The binder covered a largely helical surface of the anti-anti-sigma regulatory factor from Cyanobium gracile, where a hydrophobic patch lay beside small polar side chains and a positively charged edge.

Target sequence: MIHPSGILDEVSGRALLGEVCQALSAGEERVVIACEGITFMDSNGFSALVRCLKKVREAGHRLSLQSPGPQMKMVLEMTGTDKIFEVV

Starting nanobody (VHH): QVKLEESGGGLVQAGRSLRLSCAASEHTFSSLGVGWFRQAPGKERESVAVIDSDGFPLSYADSVKGRFTISRDNAKKTLYLQMNSLKPEDTAVYYCAALNNSRDELFSWGQGTQVTVSS

The predicted pose of the binder on its target:
Amino acid sequence: MIHPSGILDEVSGRALLGEVCQALSAGEERVVIACEGITFMDSNGFSALVRCLKKVREAGHRLSLQSPGPQMKMVLEMTGTDKIFEVV
Amino acid sequence: QVKLEESGGGLVQAGRSLRLSCAASEHTFSSLGVGWFRQAPGKERESVAVIDSDGFPLSYADSVKGRFTISRDNAKKTLYLQMNSLKPEDTAVYYCAALNNSRDELFSWGQGTQVTVSS
Repeated sequence: MIHPSGILDEVSGRALLGEVCQALSAGEERVVIACEGITFMDSNGFSALVRCLKKVREAGHRLSLQSPGPQMKMVLEMTGTDKIFEVV
Repeated sequence: QVKLEESGGGLVQAGRSLRLSCAASEHTFSSLGVGWFRQAPGKERESVAVIDSDGFPLSYADSVKGRFTISRDNAKKTLYLQMNSLKPEDTAVYYCAALNNSRDELFSWGQGTQVTVSS
């Protein structure tokens, strides 16, 4: 399980993608991102999250978002992308 | 802060097509998630289509799937919406929006362009 915290932006988004890729290389079939520590997600952070989803799906695996906060939920809902992310 | 300007709206007959354009004034356009939204009279604003910074469409409203196509040209800083097989239910003000990198607002919005579909 991966635990990003604070602002999900360009820098932390690149780090998150790196952690996801490492989990896939380690053979993880279900990658879980614990989102409770994310206080804000900007557009670059959103793009990084989408890239994580694409990477996991390209590997034939599943990505789950755990406990997204209110601001993150609002971004997903307003963009209609809550339909493509599995929230647990 | 990105400035957005929509164009291409108008009055069209049902069954016809219309193409909306959204011009951005900022070089940062290419790094932003962007989308089209619409608001019909007496209704809340709804997402129509959203596309990521890489040009991959992320979502379409169920009511427009198969009829509308979102695309972007990052070199021209332009977002497009191709609207085919238009229905009177598509009548609305259409807004271009960009997801912010700022804490102050979730989206930057254009002023909107009216699309009216007559039966």

Residues are numbered sequentially along each chain, not by an antibody scheme. Every structure and every verdict on binding here came from computation rather than experiment.

At the start, the nanobody's CDR3 loop laid Leu99, Leu106 and Phe107 across target Phe46, Met74, Val75, Met78 and Thr79. In CDR2, Asp52 and Asp54 formed salt bridges with target Lys54 and Arg51, respectively, while in CDR1 the backbone of Gly33 hydrogen-bonded to target Ser43. Each variant was made by editing the best binder so far, called the incumbent.

## Variant 1: positions 100 and 101

Changing asparagine 100 to aspartate and asparagine 101 to glycine was predicted to destabilize the complex. Binder Asn100 had shared a backbone hydrogen bond with target Ser43, and Asn101 had bonded to the backbone of target Ser43 and Asn44 while resting against Asp42. These contacts disappeared, leaving Gly101 only grazing target Phe40. Losing this polar attachment probably explained the setback.

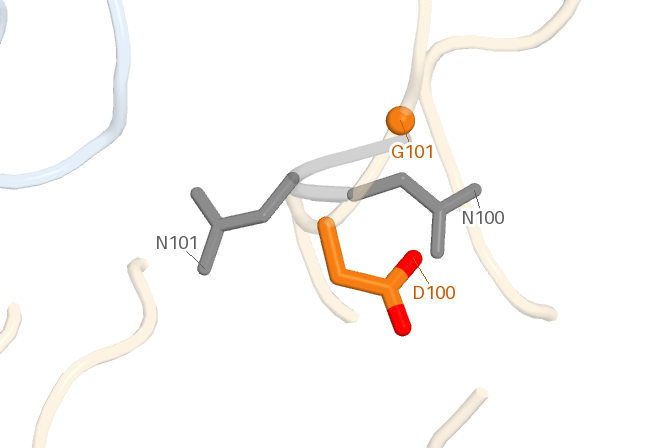
Asparagine 100 to aspartate and asparagine 101 to glycine, with the old binder overlaid on the new pose; old side chains are gray, new ones orange and target residues blue, though none is near enough to appear here. Here and below, any dashes link polar atoms that lie close in one sampled model; the description keeps to bonds found in a majority of the models.

## Variant 2: positions 59 and 99

With serine 59 to asparagine and leucine 99 to tryptophan, the modelled interaction got stronger. Binder Trp99 kept leucine's contacts with target Ser43, Phe46 and Val75, and its broader ring also reached Asp42. Binder Asn59 preserved the hydrogen bond to the backbone of target Thr79 and lay against Thr81 instead of Gly80.

Nearby, the binder's framework Ser47 engaged target Thr79, binder Asp52 traded its bridge to target Lys54 for a hydrogen bond to target Ser47, and binder Asn100 lost its backbone bond. Fuller coverage by tryptophan may have helped, but neither edit was tested alone. Both were carried forward.

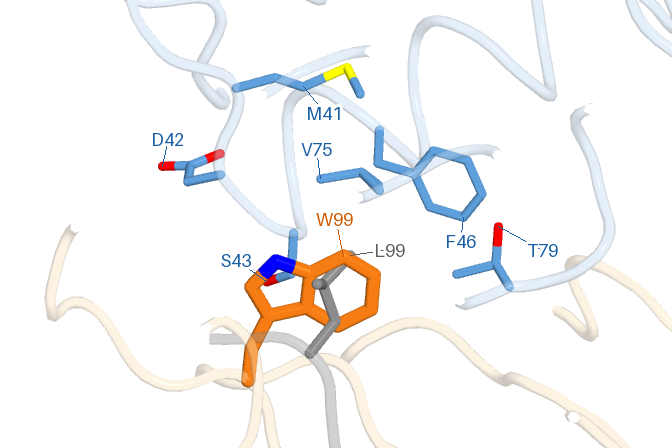
Leucine 99 to tryptophan, among target residues including Asp42, Ser43, Phe46 and Val75.

## Variant 3: positions 33 and 100

The pairing of glycine 33 to valine with asparagine 100 to glutamate came out behind in the prediction. Binder Val33 touched target Ser43 but lacked glycine's backbone hydrogen bond to it. Position 100 had no lasting target contact before or after. The cost could have come from the missing bond or an indirect effect of the new charge.

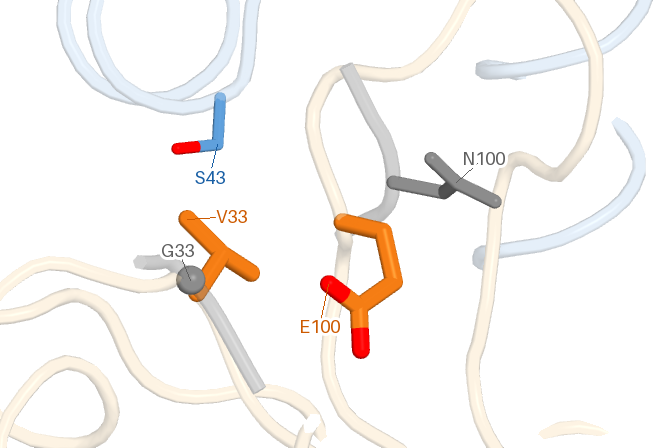
Glycine 33 to valine and asparagine 100 to glutamate, with target Ser43.

## Variant 4: positions 56 and 105

Editing phenylalanine 56 to tyrosine and glutamate 105 to serine left the modelled interaction essentially unchanged. Binder Tyr56 lay along target Arg51 and Lys54 as phenylalanine had, and both it and the backbone of Pro57 gained hydrogen bonds to that lysine. Position 105 stayed out of steady contact. Exposed hydrogen bonds compete with water, which may be why these added little. The incumbent was retained.

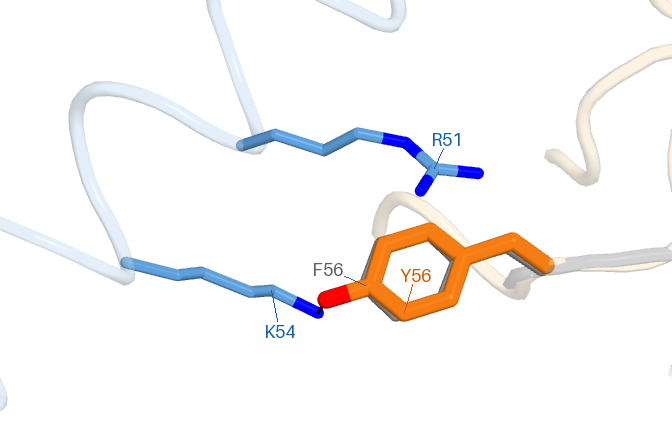
Phenylalanine 56 to tyrosine, beside target Arg51 and Lys54.

## Variant 5: positions 31 and 52

Together, serine 31 to glycine and aspartate 52 to phenylalanine were computed to be highly unfavorable. In the incumbent, Ser31 only brushed target Ser43 and Asn44, but Asp52 hydrogen-bonded to target Ser47 and paired with Arg51. A phenyl ring could do neither, making it the likelier cause, although the variant could not be placed reliably on the target.

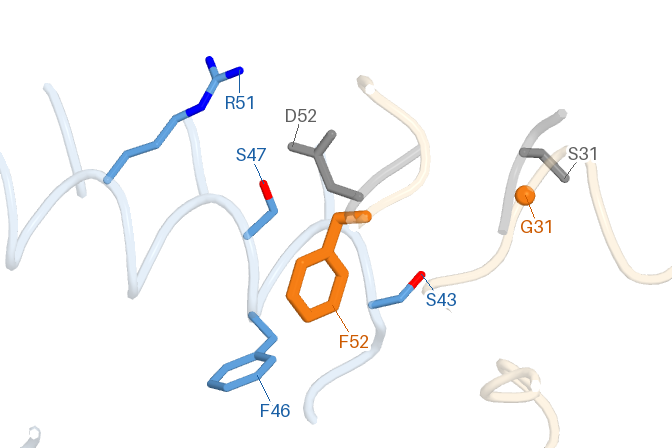
Aspartate 52 to phenylalanine and serine 31 to glycine, with target Ser43, Phe46, Ser47 and Arg51.

## Variant 6: positions 106 and 107

Leucine 106 to tryptophan, combined with phenylalanine 107 to valine, made the modelled interaction much weaker. Binder Trp106 stayed against target Met78 and bonded to its backbone, but gave up leucine's contact with Val75. The shorter Val107 no longer reached that methionine. New hydrogen bonds elsewhere apparently could not make up for a poorer fit over the hydrophobic patch.

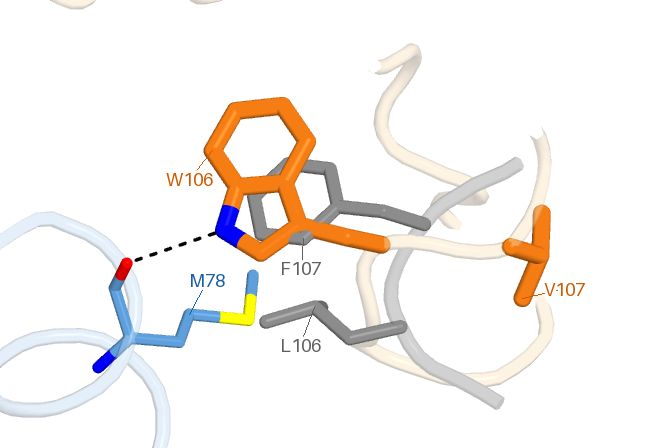
Leucine 106 to tryptophan and phenylalanine 107 to valine near target Met78, with the old binder overlaid on the new pose.

## Variant 7: positions 52 and 103

A variant carrying aspartate 52 to phenylalanine and arginine 103 to tyrosine fell far behind in the prediction. Its placement was too uncertain to read new contacts. The edits removed the carboxylate that had engaged target Ser47 and Arg51, and the arginine that had leaned on target Phe40. The parallel with variant 5 cast suspicion on binder Phe52 without isolating it.

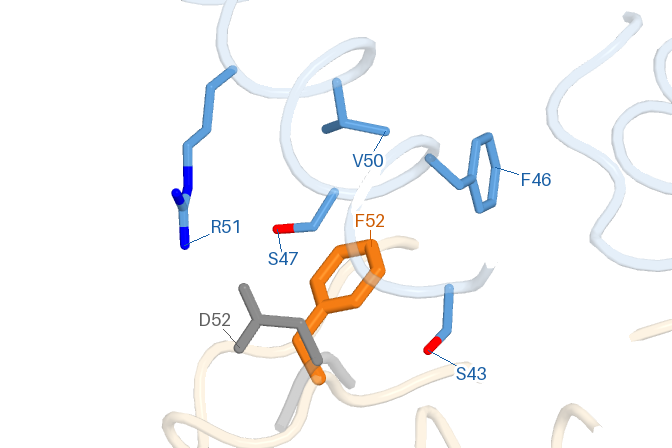
Aspartate 52 to phenylalanine, among target residues including Phe46, Ser47 and Arg51.

## Variant 8: positions 33 and 103

Changing glycine 33 to arginine and arginine 103 to phenylalanine was predicted to destabilize the complex severely. No dependable binding arrangement emerged. Binder Gly33 had sat close against target Ser43, where a long, charged side chain might not fit, but replacing Arg103 beside target Phe40 could also have mattered.

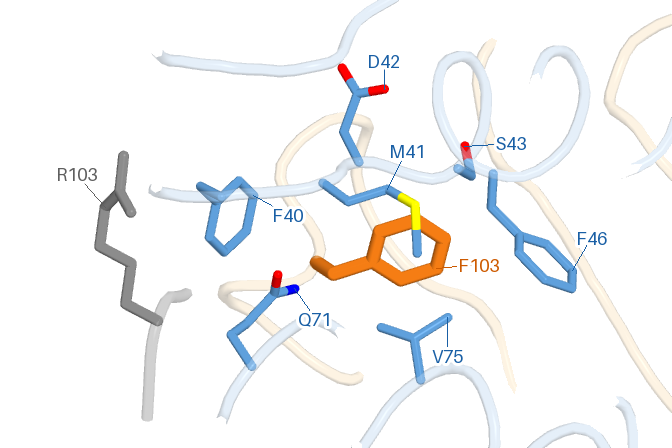
Arginine 103 to phenylalanine near target Phe40, Met41 and Asp42, with the variant overlaid on the incumbent's pose.

## Variant 9: positions 33 and 56

Glycine 33 to glutamate and phenylalanine 56 to leucine were computed to be strongly unfavorable as a pair. Binder Glu33 lost the backbone bond to target Ser43, instead meeting Phe46 and bonding to Ser47. Binder Asp52 let go of target Ser47 and Arg51 and switched to Lys54, while Leu56 lost the contacts its aromatic predecessor had made. The new carboxylate may have displaced Asp52 from its partners.

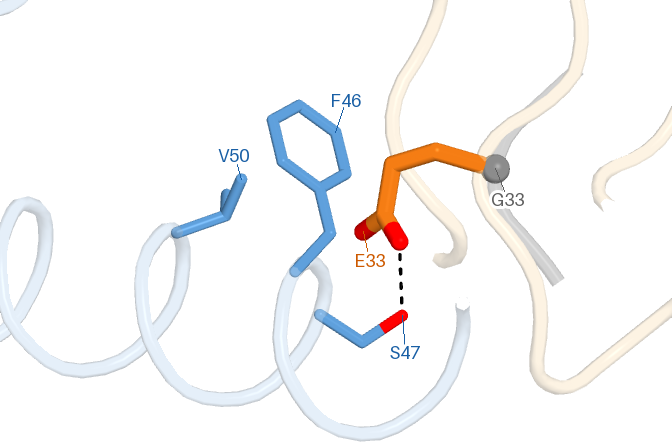
Glycine 33 to glutamate near target Phe46, Ser47 and Val50, with the old binder overlaid on the new pose.

## Variant 10: positions 52 and 106

After aspartate 52 to glycine and leucine 106 to glycine, the modelled interaction got weaker. Binder Gly52 merely skimmed target Ser47 and could not pair with Arg51, and Gly106 lost hold of target Val75 and Met78. Stripping away both polar and hydrophobic contacts was the probable cause, perhaps compounded by glycine's flexibility.

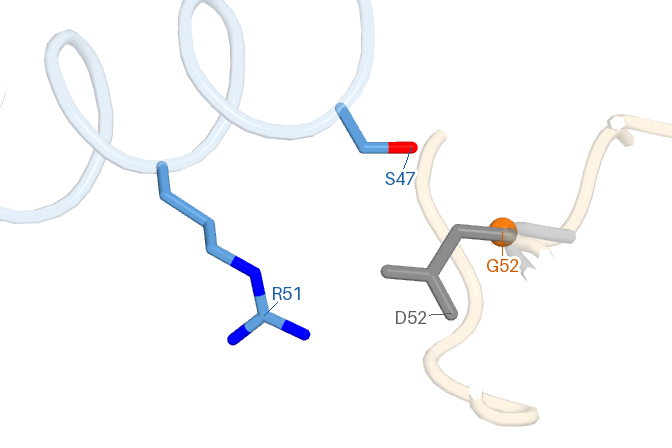
Aspartate 52 to glycine, with target Ser47 and Arg51.

## Variant 11: positions 54 and 59

Aspartate 54 to tyrosine, with the reversion of asparagine 59 to serine, came out behind in the prediction. Binder Asp54 had only a marginal contact with target Arg51, and Tyr54 found a hydrogen bond to target Glu10. However, Ser59 lost the bond to the backbone of target Thr79 and most of the contact with Thr81. Serine had made that bond in the starting design, so its reach seemed to depend on its surroundings.

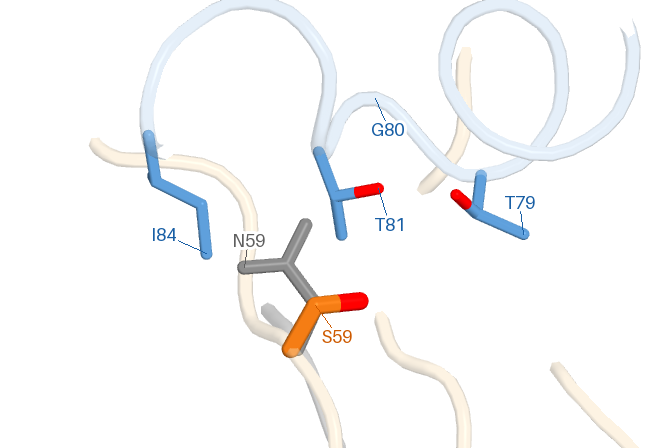
Asparagine 59 to serine, beside target Thr79, Gly80, Thr81 and Ile84.

## Variant 12: positions 58 and 59

Converting leucine 58 to tyrosine and asparagine 59 to tyrosine was predicted to destabilize the complex greatly. Binder Leu58 had nestled against target Phe46, Ser47 and Val50, with Asn59 bonded to target Thr79. Adjacent aromatic rings may have been too bulky here, though the model offered no trustworthy geometry to confirm it.

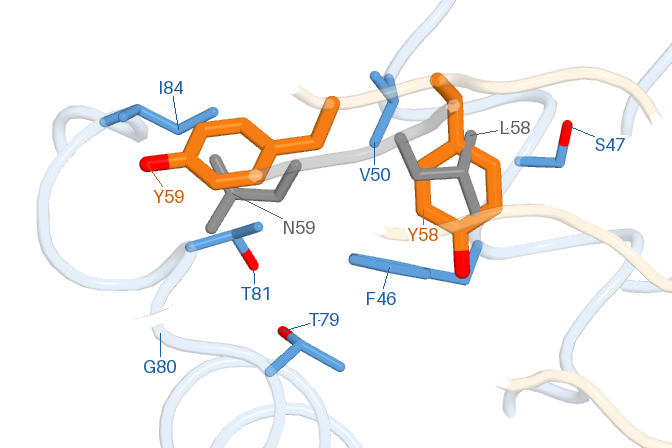
Leucine 58 to tyrosine and asparagine 59 to tyrosine, with target residues including Phe46, Val50, Thr79 and Thr81.

## Variant 13: positions 56 and 107

With phenylalanine 56 to glutamine and phenylalanine 107 to isoleucine, the design came out far behind in the prediction. Its position on the target was unresolved. Binder Phe56 had covered target Arg51 and Lys54, and Phe107 had met target Met78. Flat rings suit such long, flexible side chains, and the replacements probably offered them less surface.

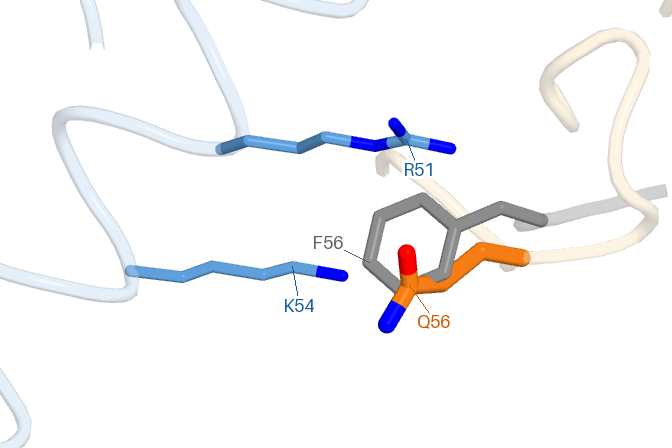
Phenylalanine 56 to glutamine, beside target Arg51 and Lys54.

## Variant 14: positions 58 and 107

The edits leucine 58 to glycine and phenylalanine 107 to alanine were computed to be very unfavorable. They removed the side chains that had covered target Phe46, Ser47, Val50 and Met78, and the binder had no convincing placement. Lost hydrophobic burial was the simplest explanation.

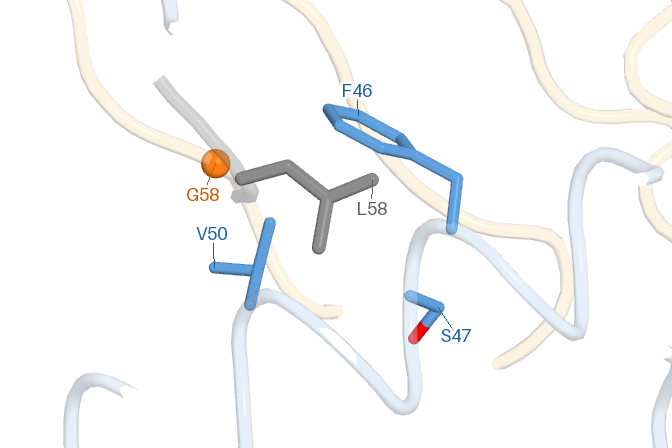
Leucine 58 to glycine near target Phe46, Ser47 and Val50, with the variant overlaid on the incumbent's pose.

## Variant 15: positions 32 and 33

Changing leucine 32 to asparagine and glycine 33 to valine was predicted to stabilize the complex. Binder Asn32 settled against target Ser43, which leucine had only grazed. Binder Val33 added contact with the same serine and, unlike in variant 3, kept the backbone hydrogen bond. Valine's effect therefore seemed to depend on the accompanying edit. Both edits joined the incumbent.

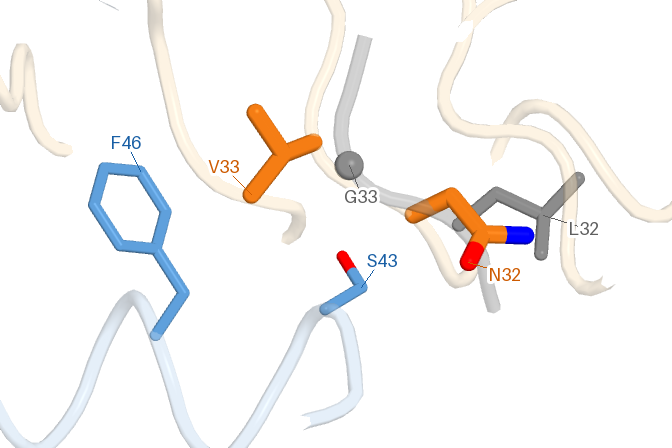
Leucine 32 to asparagine and glycine 33 to valine, with target Ser43 and Phe46.

## Variant 16: positions 33 and 56

Valine 33 to alanine, together with phenylalanine 56 to asparagine, weakened the modelled interaction. Binder Ala33 retained the backbone bond to target Ser43 but lost valine's packing, and Asn56 left target Lys54 and scarcely reached Arg51. Either loss of surface could have been responsible.

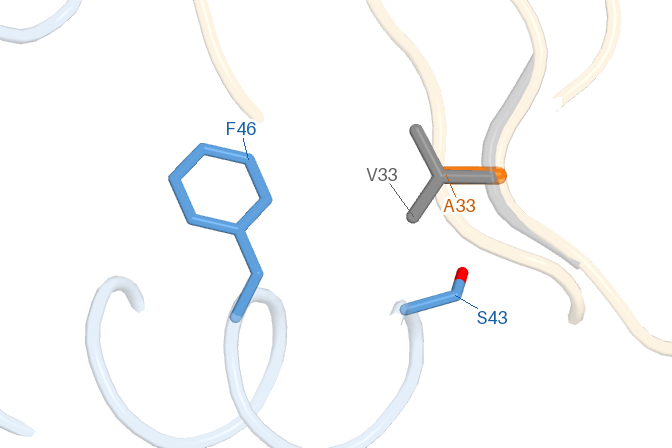
Valine 33 to alanine, beside target Ser43 and Phe46.

## Variant 17: positions 56 and 57

Phenylalanine 56 to tryptophan and proline 57 to leucine put the design far behind in the prediction. Binder Trp56 kept contact with target Lys54 but moved from Arg51 to Val50, and Leu57 lost proline's faint contact with that lysine. Farther away, binder Asn32 and Val33 both separated from target Ser43. The larger ring, or the loss of proline's rigidity, may have shifted how the binder sat.

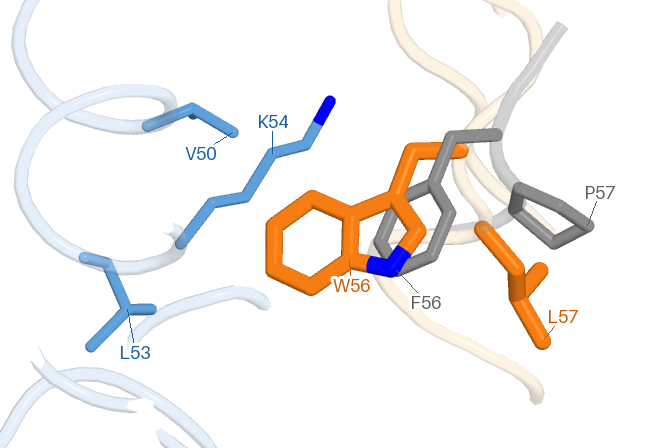
Phenylalanine 56 to tryptophan and proline 57 to leucine near target Val50, Leu53 and Lys54, with the old binder overlaid on the new pose.

## Variant 18: positions 102 and 106

The edits serine 102 to aspartate and leucine 106 to proline were computed to be favorable. Binder Pro106 kept leucine's contacts with target Val75 and Met78 and added Met74, while Asp102 came just within reach of target Phe40. Binder Asn101 also gained contact with Phe40, and Val33 with target Phe46. Proline may have held CDR3 in a better-fitting shape, though its contribution was not isolated. Both edits were kept.

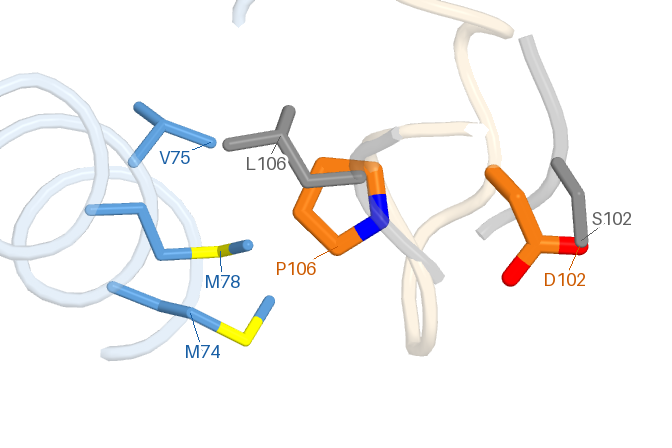
Leucine 106 to proline and serine 102 to aspartate, with target Met74, Val75 and Met78.

## The final design and what the target favored

Variant 18 was the best design overall, far ahead of the start in the prediction and with a confidently modelled interface. It carried Asn32, Val33, Asn59, Trp99, Asp102 and Pro106.

Final sequence: QVKLEESGGGLVQAGRSLRLSCAASEHTFSSNVVGWFRQAPGKERESVAVIDSDGFPLNYADSVKGRFTISRDNAKKTLYLQMNSLKPEDTAVYYCAAWNNDRDEPFSWGQGTQVTVSS

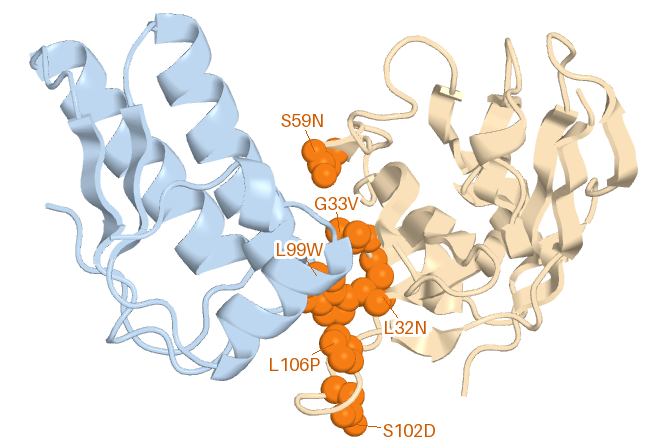
The whole final complex, with the target pale blue, the binder pale orange and side chains that differ from the start as orange spheres.

The predictions favored close hydrophobic coverage: binder Trp99 over target Phe46 and Val75, Leu58 against target Phe46 and Val50, and Pro106 and Phe107 around target Met78. At the charged edge, they favored aspartate at binder position 52, facing target Ser47 and Arg51, and phenylalanine or tyrosine at 56, along target Arg51 and Lys54. They also favored asparagines at binder positions 59 and 101 that bonded to the target's backbone, and the compact Asn32 and Val33 pair against target Ser43, with the backbone hydrogen bond intact.

Because edits came in pairs, the cautions remained inferences. The predictions argued against long, charged side chains at binder position 33, replacing the carboxylate at 52, adjacent bulky rings at 58 and 59, giving up the aromatic rings at 56 or 107, and trimming contact residues to glycine.